Supplementary note: computed effects of mutations in an antibody Fv that binds a DUF960 domain-containing protein

The target is a DUF960 domain-containing protein from Eubacteriales; the chain studied here may be one domain of a longer protein. The binder is an antibody Fv, with a heavy chain (HC) and a light chain (LC). The structures and the binding changes alike come from a computational model that scores predicted interfaces, and none of them is measured. Residues are numbered sequentially along each chain.

Target sequence: MFDKERYITRGIMEQINPLIYLILWEMLDEKDVEEKDYLQVFDLKISEEEEGLQEIIHTQEKYNNSMKFYTNFGVNAKVYVIDTGESETMFLEGEL

The site on the target combines three kinds of surface. Helical residues Met13, Glu14, Gln15, Pro18, Leu19, Tyr21, Leu22, Ile23 and Glu26 supply much of its greasy area. A strand adds Met67, Lys68, Phe69 and Tyr70. Loops contribute Ile16, Asn17, Glu50, Glu51, Gly52, Asn72 and Phe73. Apolar patches therefore lie close to acidic side chains, and a binder has to satisfy both.

Starting design, the first working design: VH: QVQLVQSGAEVKKPGASVKVSCKASGYTFTWLFMHWVRQAPGQGLEYMGWILASSGNTNYAQKFQGRVTMTRDTSISTVYMEVRRLRSDDTAVYYCATDTIESDVWGQGTLVTVSS VL: DIVMTQSPSSLSASVGDRVTITCRASQNVSYFLHWYQHEPGKAPKLLIYAASFLQGGVTSRFSGSGSGTDFTLTISTLQPEDFATYYCLQSLSRSSTFGGGTKVDIK

In silico complex, binder last:
């Protein structure tokens, strides 16, 4: 699972800076995720405590992890990645 | 479309201070981070720190803690970097730059020469 | 601070050569690794961001690869305008860090 061709939607392209959505792919590929669900959830939030700090919370069943980094392009969004058996697609909440 | 214009070259004596300005134009002063980088003659690029233009919050690389102060004046879209207690090894070209990977924008550089 | 170690520190090459420059991070920096070209008297120029992505307006002779701790910049066919110093930069930590640089000289 998650070893297929990867796509992003137009919504991702238009709303999520490339540096951010690349890190989402890396978080998904993290070796500590032993059993990957077909659906991966990323909660992107701009820190309430420190301006310019992007926080990401990655969750699937029986796993969560987080990452923080500084960026000019911070965004509040919920992002999904789904493995449909033929491809892996990253999309925004509400797009599908 | 963002342009960064820095103040002119400076010649200083050891022990003095220098304050370099970096003015953003193109009404895109919404960039949150402004970075400062220097290069001494014959040396590599050296990262100095950043300022968040919107809030004035700063972070300095360890080497520069206690000697460098970064400030901004949002009314004229300008950030400042000041080095105190100058030494001869502070002779360098100082650059401001945006934190935008997609829009790699640098100031033209400011030569600061420290000599007795 | 995260230490970035570049190799080699300098090299000599001819127009048309393939050039490879490496950068090693002291700890995992994920994809937060960028490559800059710098000529004295000019501002640095971003070539590659996020390890492998070509900055707009940069010739496709430049390519980058790697993630985590080991990264490579490749110039496929060296041109006269490519004689410069190249730096990697990590941006994962609160304070960014440049590598020591690799000077590419004409042979």
């Amino acid at each position: 699972m998650f070893d297929k061709e990867r796509y992003i939607t137009r919504g991702i392209m238009e709303q999520i800076n490339p540096l951010i959505y690349l890190i989402l792919w890396e978080m998904l590929d993290e070796k500590d995720v032993e059993e990957k669900d077909y659906l991966q959830v990323f909660d992107l939030k701009i820190s309430e405590e420190e301006e310019g700090l992007q926080e990401i919370i990655h969750t699937q069943e029986k796993y969560n992890n987080s990452m923080k980094f500084y960026t000019n392009f911070g965004v509040n969004a919920k992002v999904y990645v789904i493995d449909t058996g033929e491809s892996e697609t990253m999309f925004l909440e509400g797009e599908l | 479309q963002v342009q960064l214009v820095q103040s002119g070259a400076e010649v200083k004596k050891p022990g003095a201070s220098v304050k370099v300005s970096c003015k953003a134009s193109g009404y895109t002063f919404t960039w949150l981070f402004m970075h400062w980088v220097r290069q001494a003659p014959g040396q590599g690029l050296e990262y100095m720190g950043w300022i968040l233009a919107s809030s004035g919050n700063t972070n300095y690389a360890q080497k520069f803690q206690g000697r460098v102060t970064m400030t901004r004046d949002t009314s004229i879209s300008t950030v400042y970097m000041e080095v105190r207690r100058l030494r001869s090894d502070d002779t360098a070209v100082y650059y401001c730059a945006t934190d935008t990977i997609e829009s790699d924008v640098w100031g033209q550089g400011t030569l600061v020469t420290v000599s007795s | 601070d995260i230490v970035m170690t570049q190799s080699p520190s300098s090299l000599s090459a001819s127009v048309g050569d393939r050039v490879t420059i490496t950068c090693r991070a002291s700890q995992n920096v994920s994809y937060f690794l960028h490559w800059y070209q710098h000529e004295p008297g000019k501002a640095p120029k971003l070539l590659i961001y996020a390890a492998s992505f070509l900055q707009g307006g940069v010739t496709s002779r430049f390519s980058g690869s790697g993630s985590g701790t080991d990264f490579t910049l490749t110039i496929s066919t060296l041109q006269p305008e490519d004689f410069a110093t190249y730096y990697c930069l990590q941006s994962l930590s609160r304070s960014s860090t440049f590598g020591g640089g690799t000077k590419v000289d004409i042979k």

The first design carries HC L32F in CDR-H1 and LC F32Y in CDR-L1. Assuming the binder acquires both mutations, its complex with the target is predicted to be less stable, so the working design is kept. There, HC Leu32 packs on target Asn72, and LC Phe32 packs on target Leu19, Ile23 and Phe69. The model gives no reliable placement for the variant, so its new contacts are unknown. The hydroxyl that tyrosine brings to a greasy pocket may be part of the cost, but the two changes are not separated.

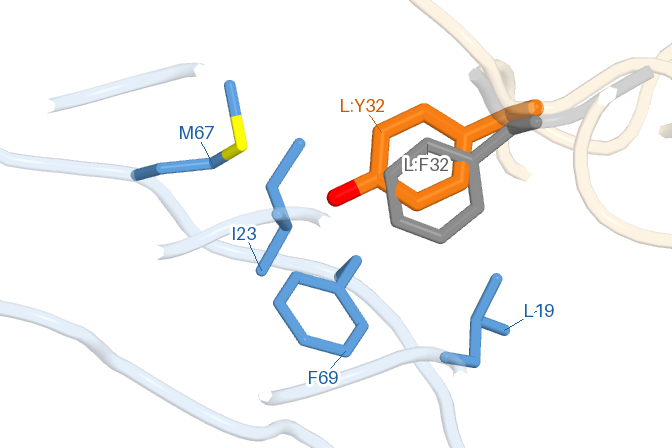
Close-up of LC F32Y laid onto the earlier design's pose, with the old side chain gray, the new one orange and target residues Leu19, Ile23, Met67 and Phe69 blue. The close-ups each come from a single predicted structure, whose polar contacts are dashed; the description keeps to bonds found in a majority of the models.

Four mutations come together in the second design: HC D99E and E102V in CDR-H3, LC F32N in CDR-L1 and LC R94K in CDR-L3. With them in place, the target is predicted to be engaged worse than by the working design, which stands. The original residues pack on target Asn72 (HC Asp99), hydrogen-bond to target Asn17 (HC Glu102), fill the Leu19, Ile23 and Phe69 pocket (LC Phe32), and form a salt bridge with target Glu50 while also contacting Tyr70 (LC Arg94). The variant's pose is again uncertain, and no single mutation can be blamed.

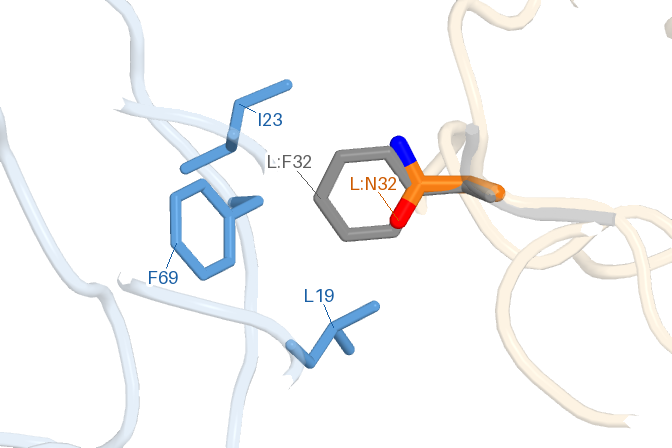
Close-up of LC F32N laid onto the earlier design's pose, with target residues Leu19, Ile23 and Phe69.

HC E102S changes one CDR-H3 residue. The complex between the target and the E102S variant is predicted to bind less tightly than the working design, which is retained. HC Glu102 hydrogen-bonds to target Asn17. Serine is shorter and uncharged, so it may fail to keep that bond, although the variant's own contacts cannot be read with confidence.

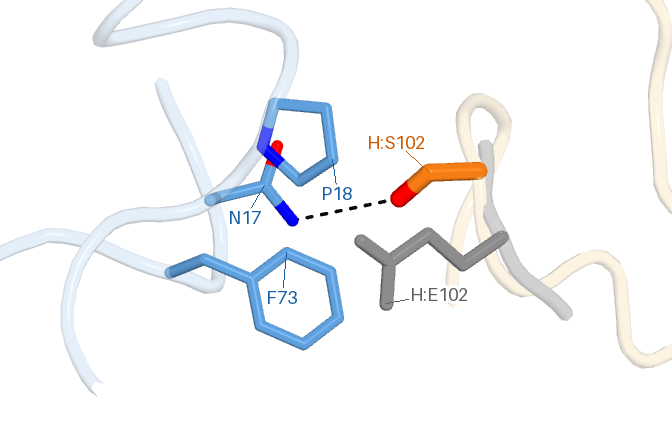
Close-up of HC E102S, with target residues Asn17, Pro18 and Phe73.

HC I101W lies next door in CDR-H3. Assuming the binder acquires I101W, the complex with the target is predicted to be much more stable, and the variant becomes the working design. HC Ile101 makes no lasting contact with the target, whereas HC Trp101 packs on target Gln15, Ile16, Asn17, Pro18 and Phe73. HC Thr98 and the backbone of HC Asp99 also gain hydrogen bonds to target Asn72. The likely reason is size: a large aromatic ring covers surface that isoleucine leaves bare.

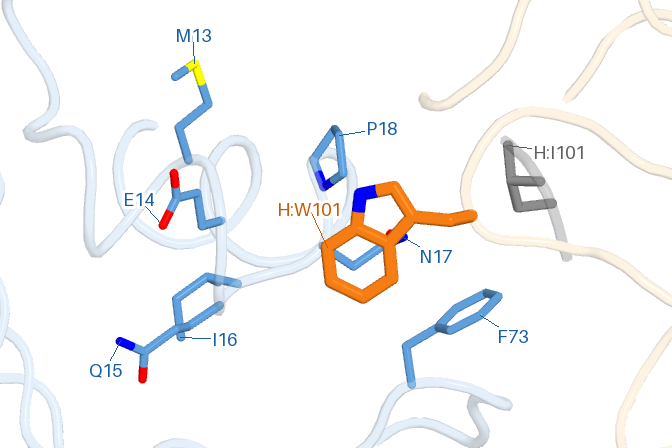
Close-up of HC I101W with the old binder laid onto the new pose, showing target residues Met13, Glu14, Gln15, Ile16, Asn17, Pro18 and Phe73.

HC F33Y alters CDR-H1. With F33Y in place, the target is predicted to be engaged worse than by the working design, which carries on unchanged. HC Phe33 packs on target Gly52, Tyr70, Thr71 and Asn72, and its backbone hydrogen-bonds to Asn72. HC Tyr33 keeps most of this and adds a side-chain hydrogen bond to the backbone of target Glu51, but it loses Tyr70. The extra polar contact apparently does not repay the lost aromatic packing.

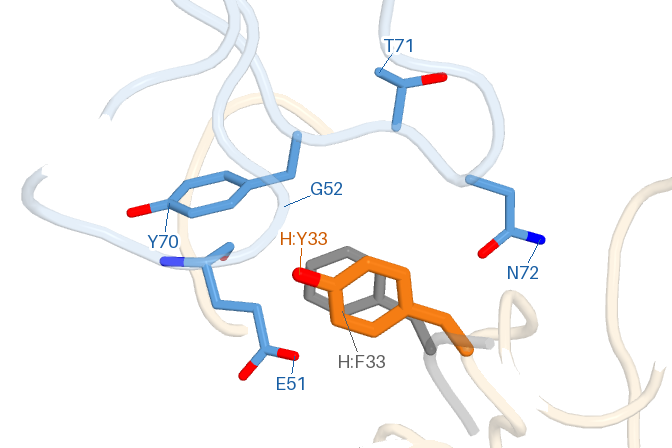
Close-up of HC F33Y, with target residues Glu51, Gly52, Tyr70, Thr71 and Asn72.

LC R94Y replaces a basic CDR-L3 residue with an aromatic one. The complex between the target and the R94Y variant is predicted to bind less tightly than the working design, which remains in use. LC Arg94 forms a salt bridge with target Glu50 and both hydrogen-bonds to and packs on target Tyr70. LC Tyr94 retains only the packing, and HC Ser55 loses its hydrogen bond to target Glu51. The missing positive charge opposite Glu50 is a plausible cause.

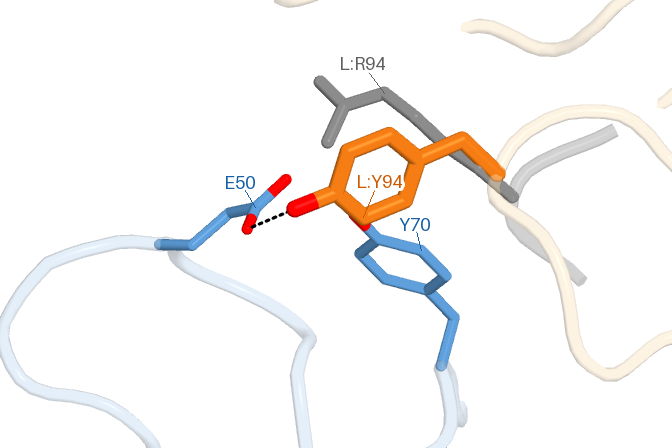
Close-up of LC R94Y, with target residues Glu50 and Tyr70.

Another design combines HC W31L in CDR-H1, HC S54Y in CDR-H2, HC T98H in CDR-H3 and LC S30M in CDR-L1. Assuming the binder acquires all four, the complex with the target is predicted to be less stable, and the working design holds. LC Met30 gains packing on target Glu26 and Met67, where serine makes only slight contact with Met67. Against this, HC Tyr54 loses serine's hydrogen bond to target Glu51, and HC His98 loses threonine's to target Asn72. HC Trp31 touches Asn72 only lightly, and leucine there makes no lasting contact. The lost hydrogen bonds may outweigh the new packing, but the mutations are not resolved individually.

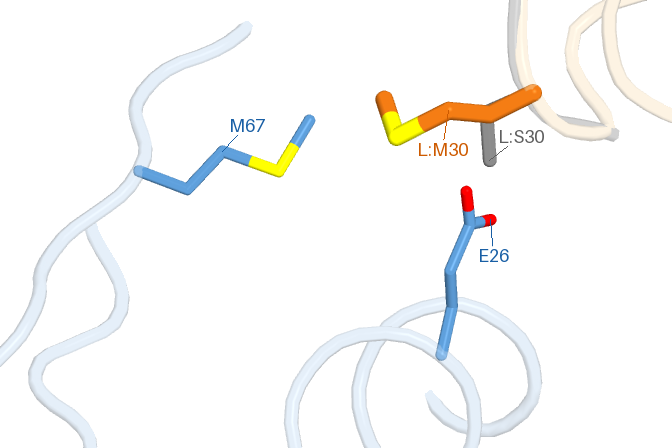
Close-up of LC S30M with the old binder laid onto the new pose, showing target residues Glu26 and Met67.

HC T98N in CDR-H3 is paired with LC R94Y. With both in place, the target is predicted to be engaged much worse than by the working design, which is not replaced. HC Thr98 hydrogen-bonds to target Asn72, and LC Arg94 holds target Glu50 and Tyr70. The variant's pose is unreliable. Loss of the arginine's charge probably contributes, as LC R94Y is also unfavorable alone; the share due to HC T98N is unknown.

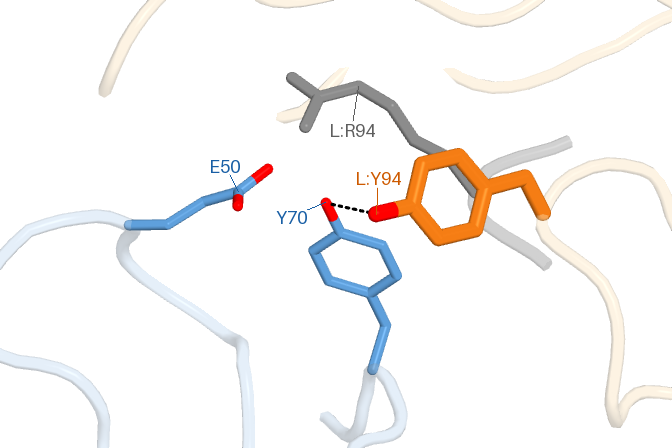
Close-up of LC R94Y, from the design that also carries HC T98N, with target residues Glu50 and Tyr70.

HC D99G strips a CDR-H3 side chain. The complex between the target and the D99G variant is predicted to bind far less tightly than the working design, which is kept. HC Asp99 hydrogen-bonds to target Asn72 through both backbone and side chain, and packs on target Phe73. HC Gly99 only grazes Asn72. HC Thr98 loses its bond to Asn72, and HC Trp101 comes away from target Gln15 and Ile16, while HC Glu102 gains packing on Phe73. Glycine, with no side chain and more freedom, may let the loop lose its shape.

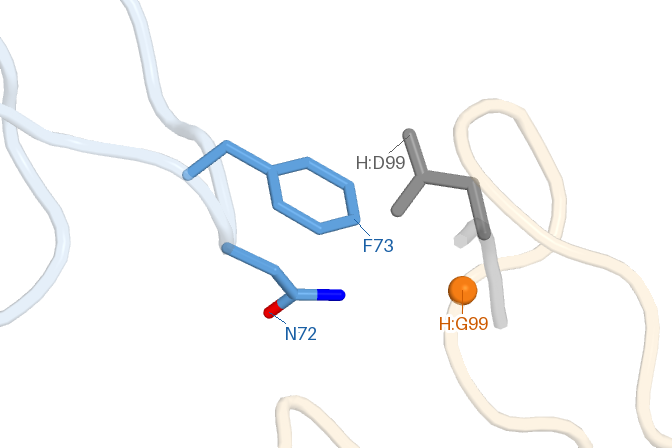
Close-up of HC D99G, with target residues Asn72 and Phe73.

HC L52S in CDR-H2 is joined by LC Y31K in CDR-L1. Assuming the binder acquires both, the complex with the target is predicted to be more stable, and this pair enters the working design. HC Leu52 packs on target Glu51, while HC Ser52 hydrogen-bonds to it. LC Tyr31 packs on and hydrogen-bonds to target Glu26; LC Lys31 keeps the packing. HC Asn57 gains a bond to Glu51, whereas HC Ser54 loses its own and HC Asp99 loses its side-chain bond to target Asn72. Polar and basic groups plausibly suit these acidic residues better, though the pair is not separated.

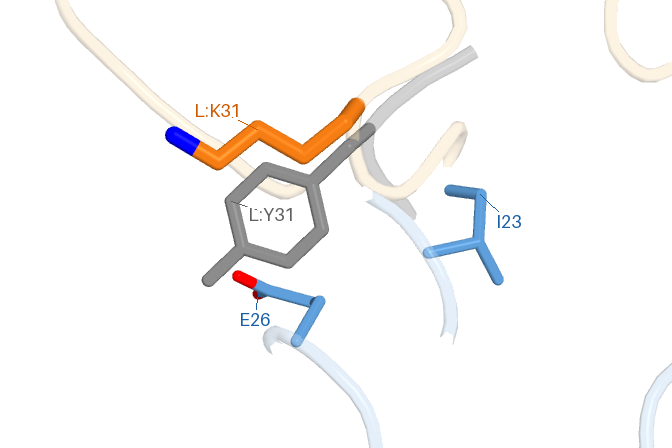
Close-up of LC Y31K, with target residues Ile23 and Glu26.

HC F33Y is now placed in the new background. With F33Y in place, the target is predicted to be engaged much worse than by the working design, which stays as it is. The tyrosine side chain hydrogen-bonds to target Glu51 and to the backbone of target Gly52, but packing on target Tyr70 and Thr71 disappears, as does the backbone bond to target Asn72. HC Thr98 and LC Arg94 also lose hydrogen bonds, to Asn72 and Tyr70. As before, added polarity seems a poor exchange for apolar contact.

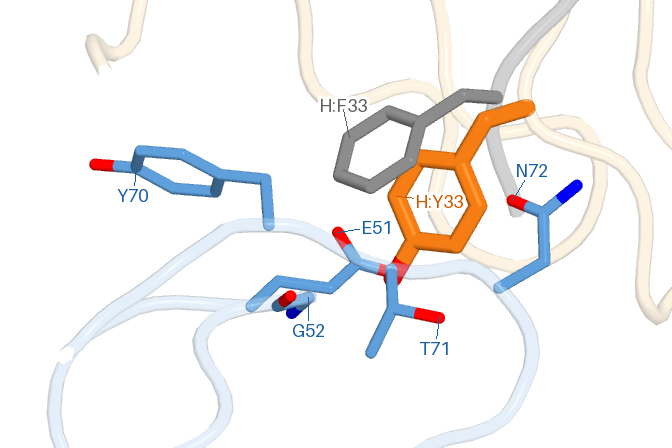
Close-up of HC F33Y in the later background, with target residues Glu51, Gly52, Tyr70, Thr71 and Asn72.

HC D99E in CDR-H3 is combined with LC F32A in CDR-L1 and LC L92F and R94K in CDR-L3. The complex between the target and this variant is predicted to bind more tightly than the working design, and all four mutations are carried forward. LC Phe92 packs on target Met67 and Phe69 and forms a backbone-to-backbone hydrogen bond with Tyr70, where leucine makes only weak contacts. LC Lys94 keeps the salt bridge with target Glu50. HC Glu99 packs on target Phe73 in place of aspartate's backbone bond to Asn72. LC Ala32 gives up most of phenylalanine's packing, and HC Phe33 loses some contacts. The larger aromatic at LC 92 may compensate, but no mutation is isolated.

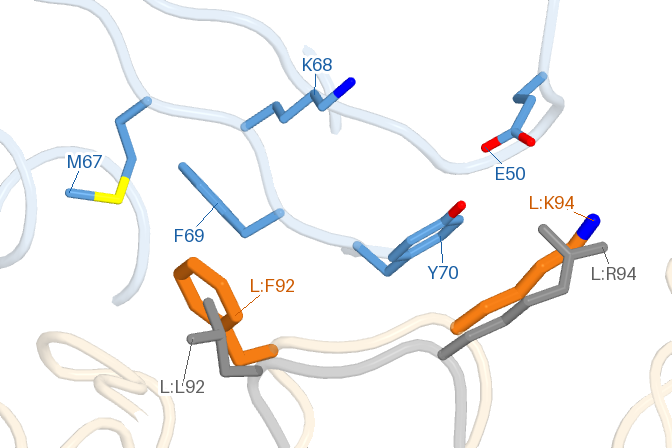
Close-up of LC L92F and R94K, with target residues Glu50, Met67, Lys68, Phe69 and Tyr70.

The following design changes only the light chain: S30Y and A32Q in CDR-L1, with A50V and S52R in CDR-L2. Assuming the binder acquires these mutations, the complex with the target is predicted to be less stable, and the working design is unchanged. LC Tyr30 and Val50 keep their predecessors' packing on target Met67 and Leu19. LC Gln32 packs on target Ile23, and LC Arg52 and Lys31 both form salt bridges with target Glu26. However, Lys31 leaves target Leu22 and Ile23, and LC Tyr49 loses its hydrogen bond to target Asn17. The contacts do not clearly explain the result.

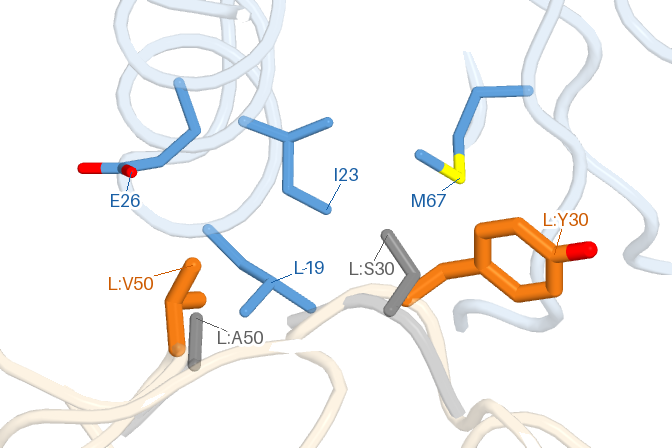
Close-up of LC S30Y and A50V with the old binder laid onto the new pose, showing target residues Leu19, Ile23, Glu26 and Met67.

HC F33A in CDR-H1 accompanies LC A32R in CDR-L1. With both in place, the target is predicted to be engaged much worse than by the working design, which persists. HC Phe33 packs on target Glu51 and Asn72, and LC Ala32 lightly touches target Leu19. No dependable pose emerges for the variant. Removing a large aromatic and placing a charge near greasy residues are both plausible costs, but they cannot be told apart.

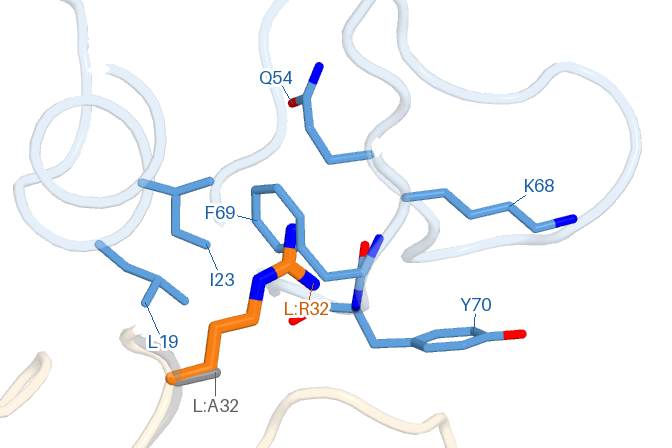
Close-up of LC A32R laid onto the earlier design's pose, with target residues Leu19, Ile23, Gln54, Lys68, Phe69 and Tyr70.

HC W31S in CDR-H1 is tested with LC F53I in CDR-L2. The complex between the target and this variant is predicted to bind about as tightly as the working design, which is therefore left in place. HC residue 31 has no lasting contact either way. LC Phe53 packs on target Pro18, and isoleucine keeps that contact while adding Leu22. Small gains and losses elsewhere roughly offset each other, and isoleucine is probably greasy enough for this spot.

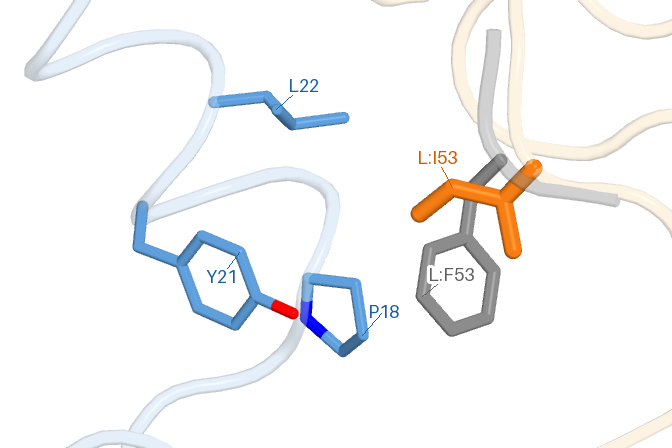
Close-up of LC F53I, with target residues Pro18, Tyr21 and Leu22.

HC F33I, S52Y and E99P, one in each heavy-chain CDR, are combined with LC S52F in CDR-L2. Assuming the binder acquires all four, the complex with the target is predicted to be much less stable, and the working design is retained. The whole pose shifts. HC Ile33 keeps target Asn72 but loses Glu51, HC Tyr52 packs on Glu51 without serine's hydrogen bond, and HC Pro99 moves from target Phe73 to Asn72. LC Phe52 finds no lasting contact. HC Trp101 also leaves target Gln15. Proline's rigidity may disturb the loop, but the effects are entangled.

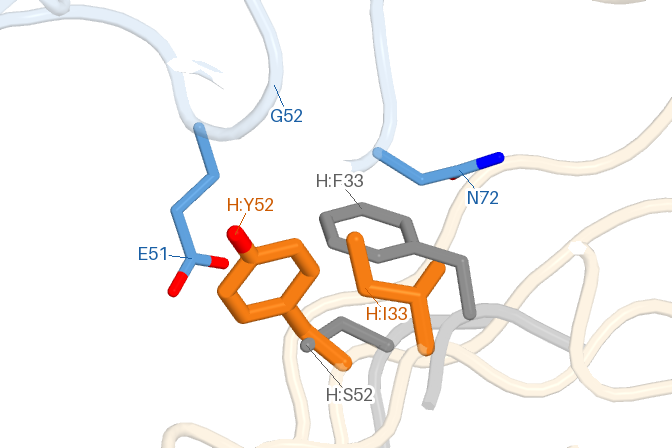
Close-up of HC F33I and S52Y, with target residues Glu51, Gly52 and Asn72.

HC W31T, S52W and W101H, spread over the three heavy-chain CDRs, are joined by LC K31Y in CDR-L1. With these in place, the target is predicted to be engaged worse than by the working design, which is again kept. HC His101 holds only target Phe73, where tryptophan also covers Gln15, Ile16 and Asn17. HC Trp52 packs on target Glu51 and Gly52 but loses serine's hydrogen bond. LC Tyr31 keeps target Leu22 and Glu26 but not Ile23, and HC Thr31 makes no lasting contact. The smaller ring at HC 101 is a likely contributor, though not an isolated one.

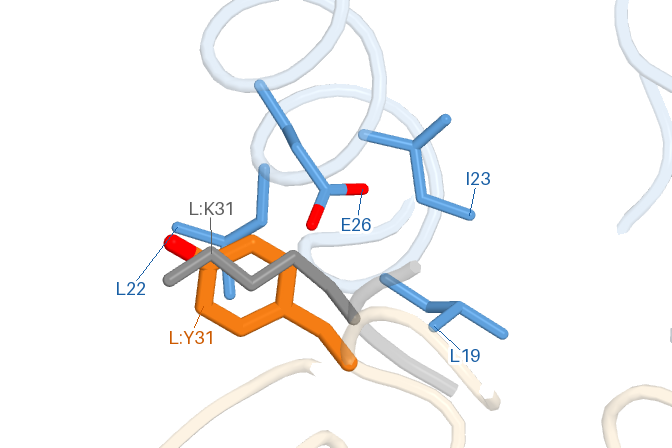
Close-up of LC K31Y, with target residues Leu19, Leu22, Ile23 and Glu26.

The best design overall is the working design that combines HC L52S, D99E and I101W with LC Y31K, F32A, L92F and R94K. It is predicted to bind far more tightly than the starting design.

Final design: VH: QVQLVQSGAEVKKPGASVKVSCKASGYTFTWLFMHWVRQAPGQGLEYMGWISASSGNTNYAQKFQGRVTMTRDTSISTVYMEVRRLRSDDTAVYYCATETWESDVWGQGTLVTVSS VL: DIVMTQSPSSLSASVGDRVTITCRASQNVSKALHWYQHEPGKAPKLLIYAASFLQGGVTSRFSGSGSGTDFTLTISTLQPEDFATYYCLQSFSKSSTFGGGTKVDIK

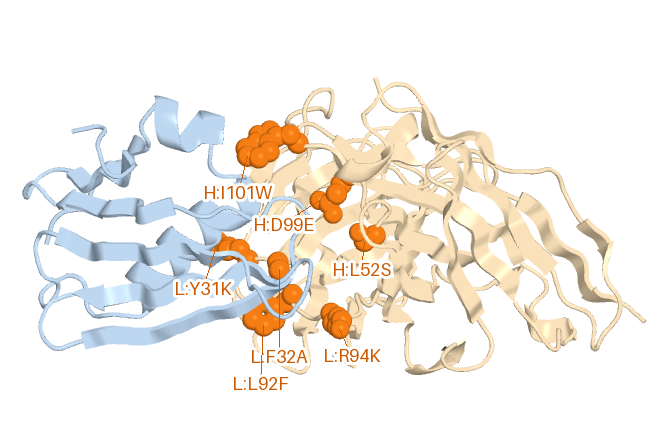
The whole final complex, with the target pale blue, the binder pale orange and the side chains that differ from the start shown as orange spheres.

Taken together, the predictions favor a binder that places a large aromatic at HC 101, against target Gln15, Ile16, Asn17 and Phe73. Tryptophan there is the clearest single gain, and histidine appears only in a weaker combination. HC 33 favors phenylalanine: tyrosine is unfavorable alone in two backgrounds, and alanine and isoleucine occur only in much weaker combinations. HC 99 needs a side chain, since glycine alone is very costly; aspartate and glutamate both serve in working designs, while proline is doubtful.

Near target Glu51, the predictions favor small polar residues such as HC Ser52, Ser55 and Asn57, with bulky aromatics at HC 52 seen only in losing combinations. Opposite target Glu50, LC 94 should stay basic, because tyrosine loses the salt bridge and is unfavorable alone. LC Lys31 suits target Glu26 and its greasy neighbors, and LC Phe92 suits Met67 and Phe69, but both rest on grouped mutations. So does alanine at LC 32, where the polar or charged replacements tried all fall in losing groups. LC 53 appears to accept either phenylalanine or isoleucine. The main things to avoid are giving up apolar packing for an extra hydrogen bond, removing positive charge opposite Glu50, and loosening or stiffening the CDR-H3 loop at HC 99.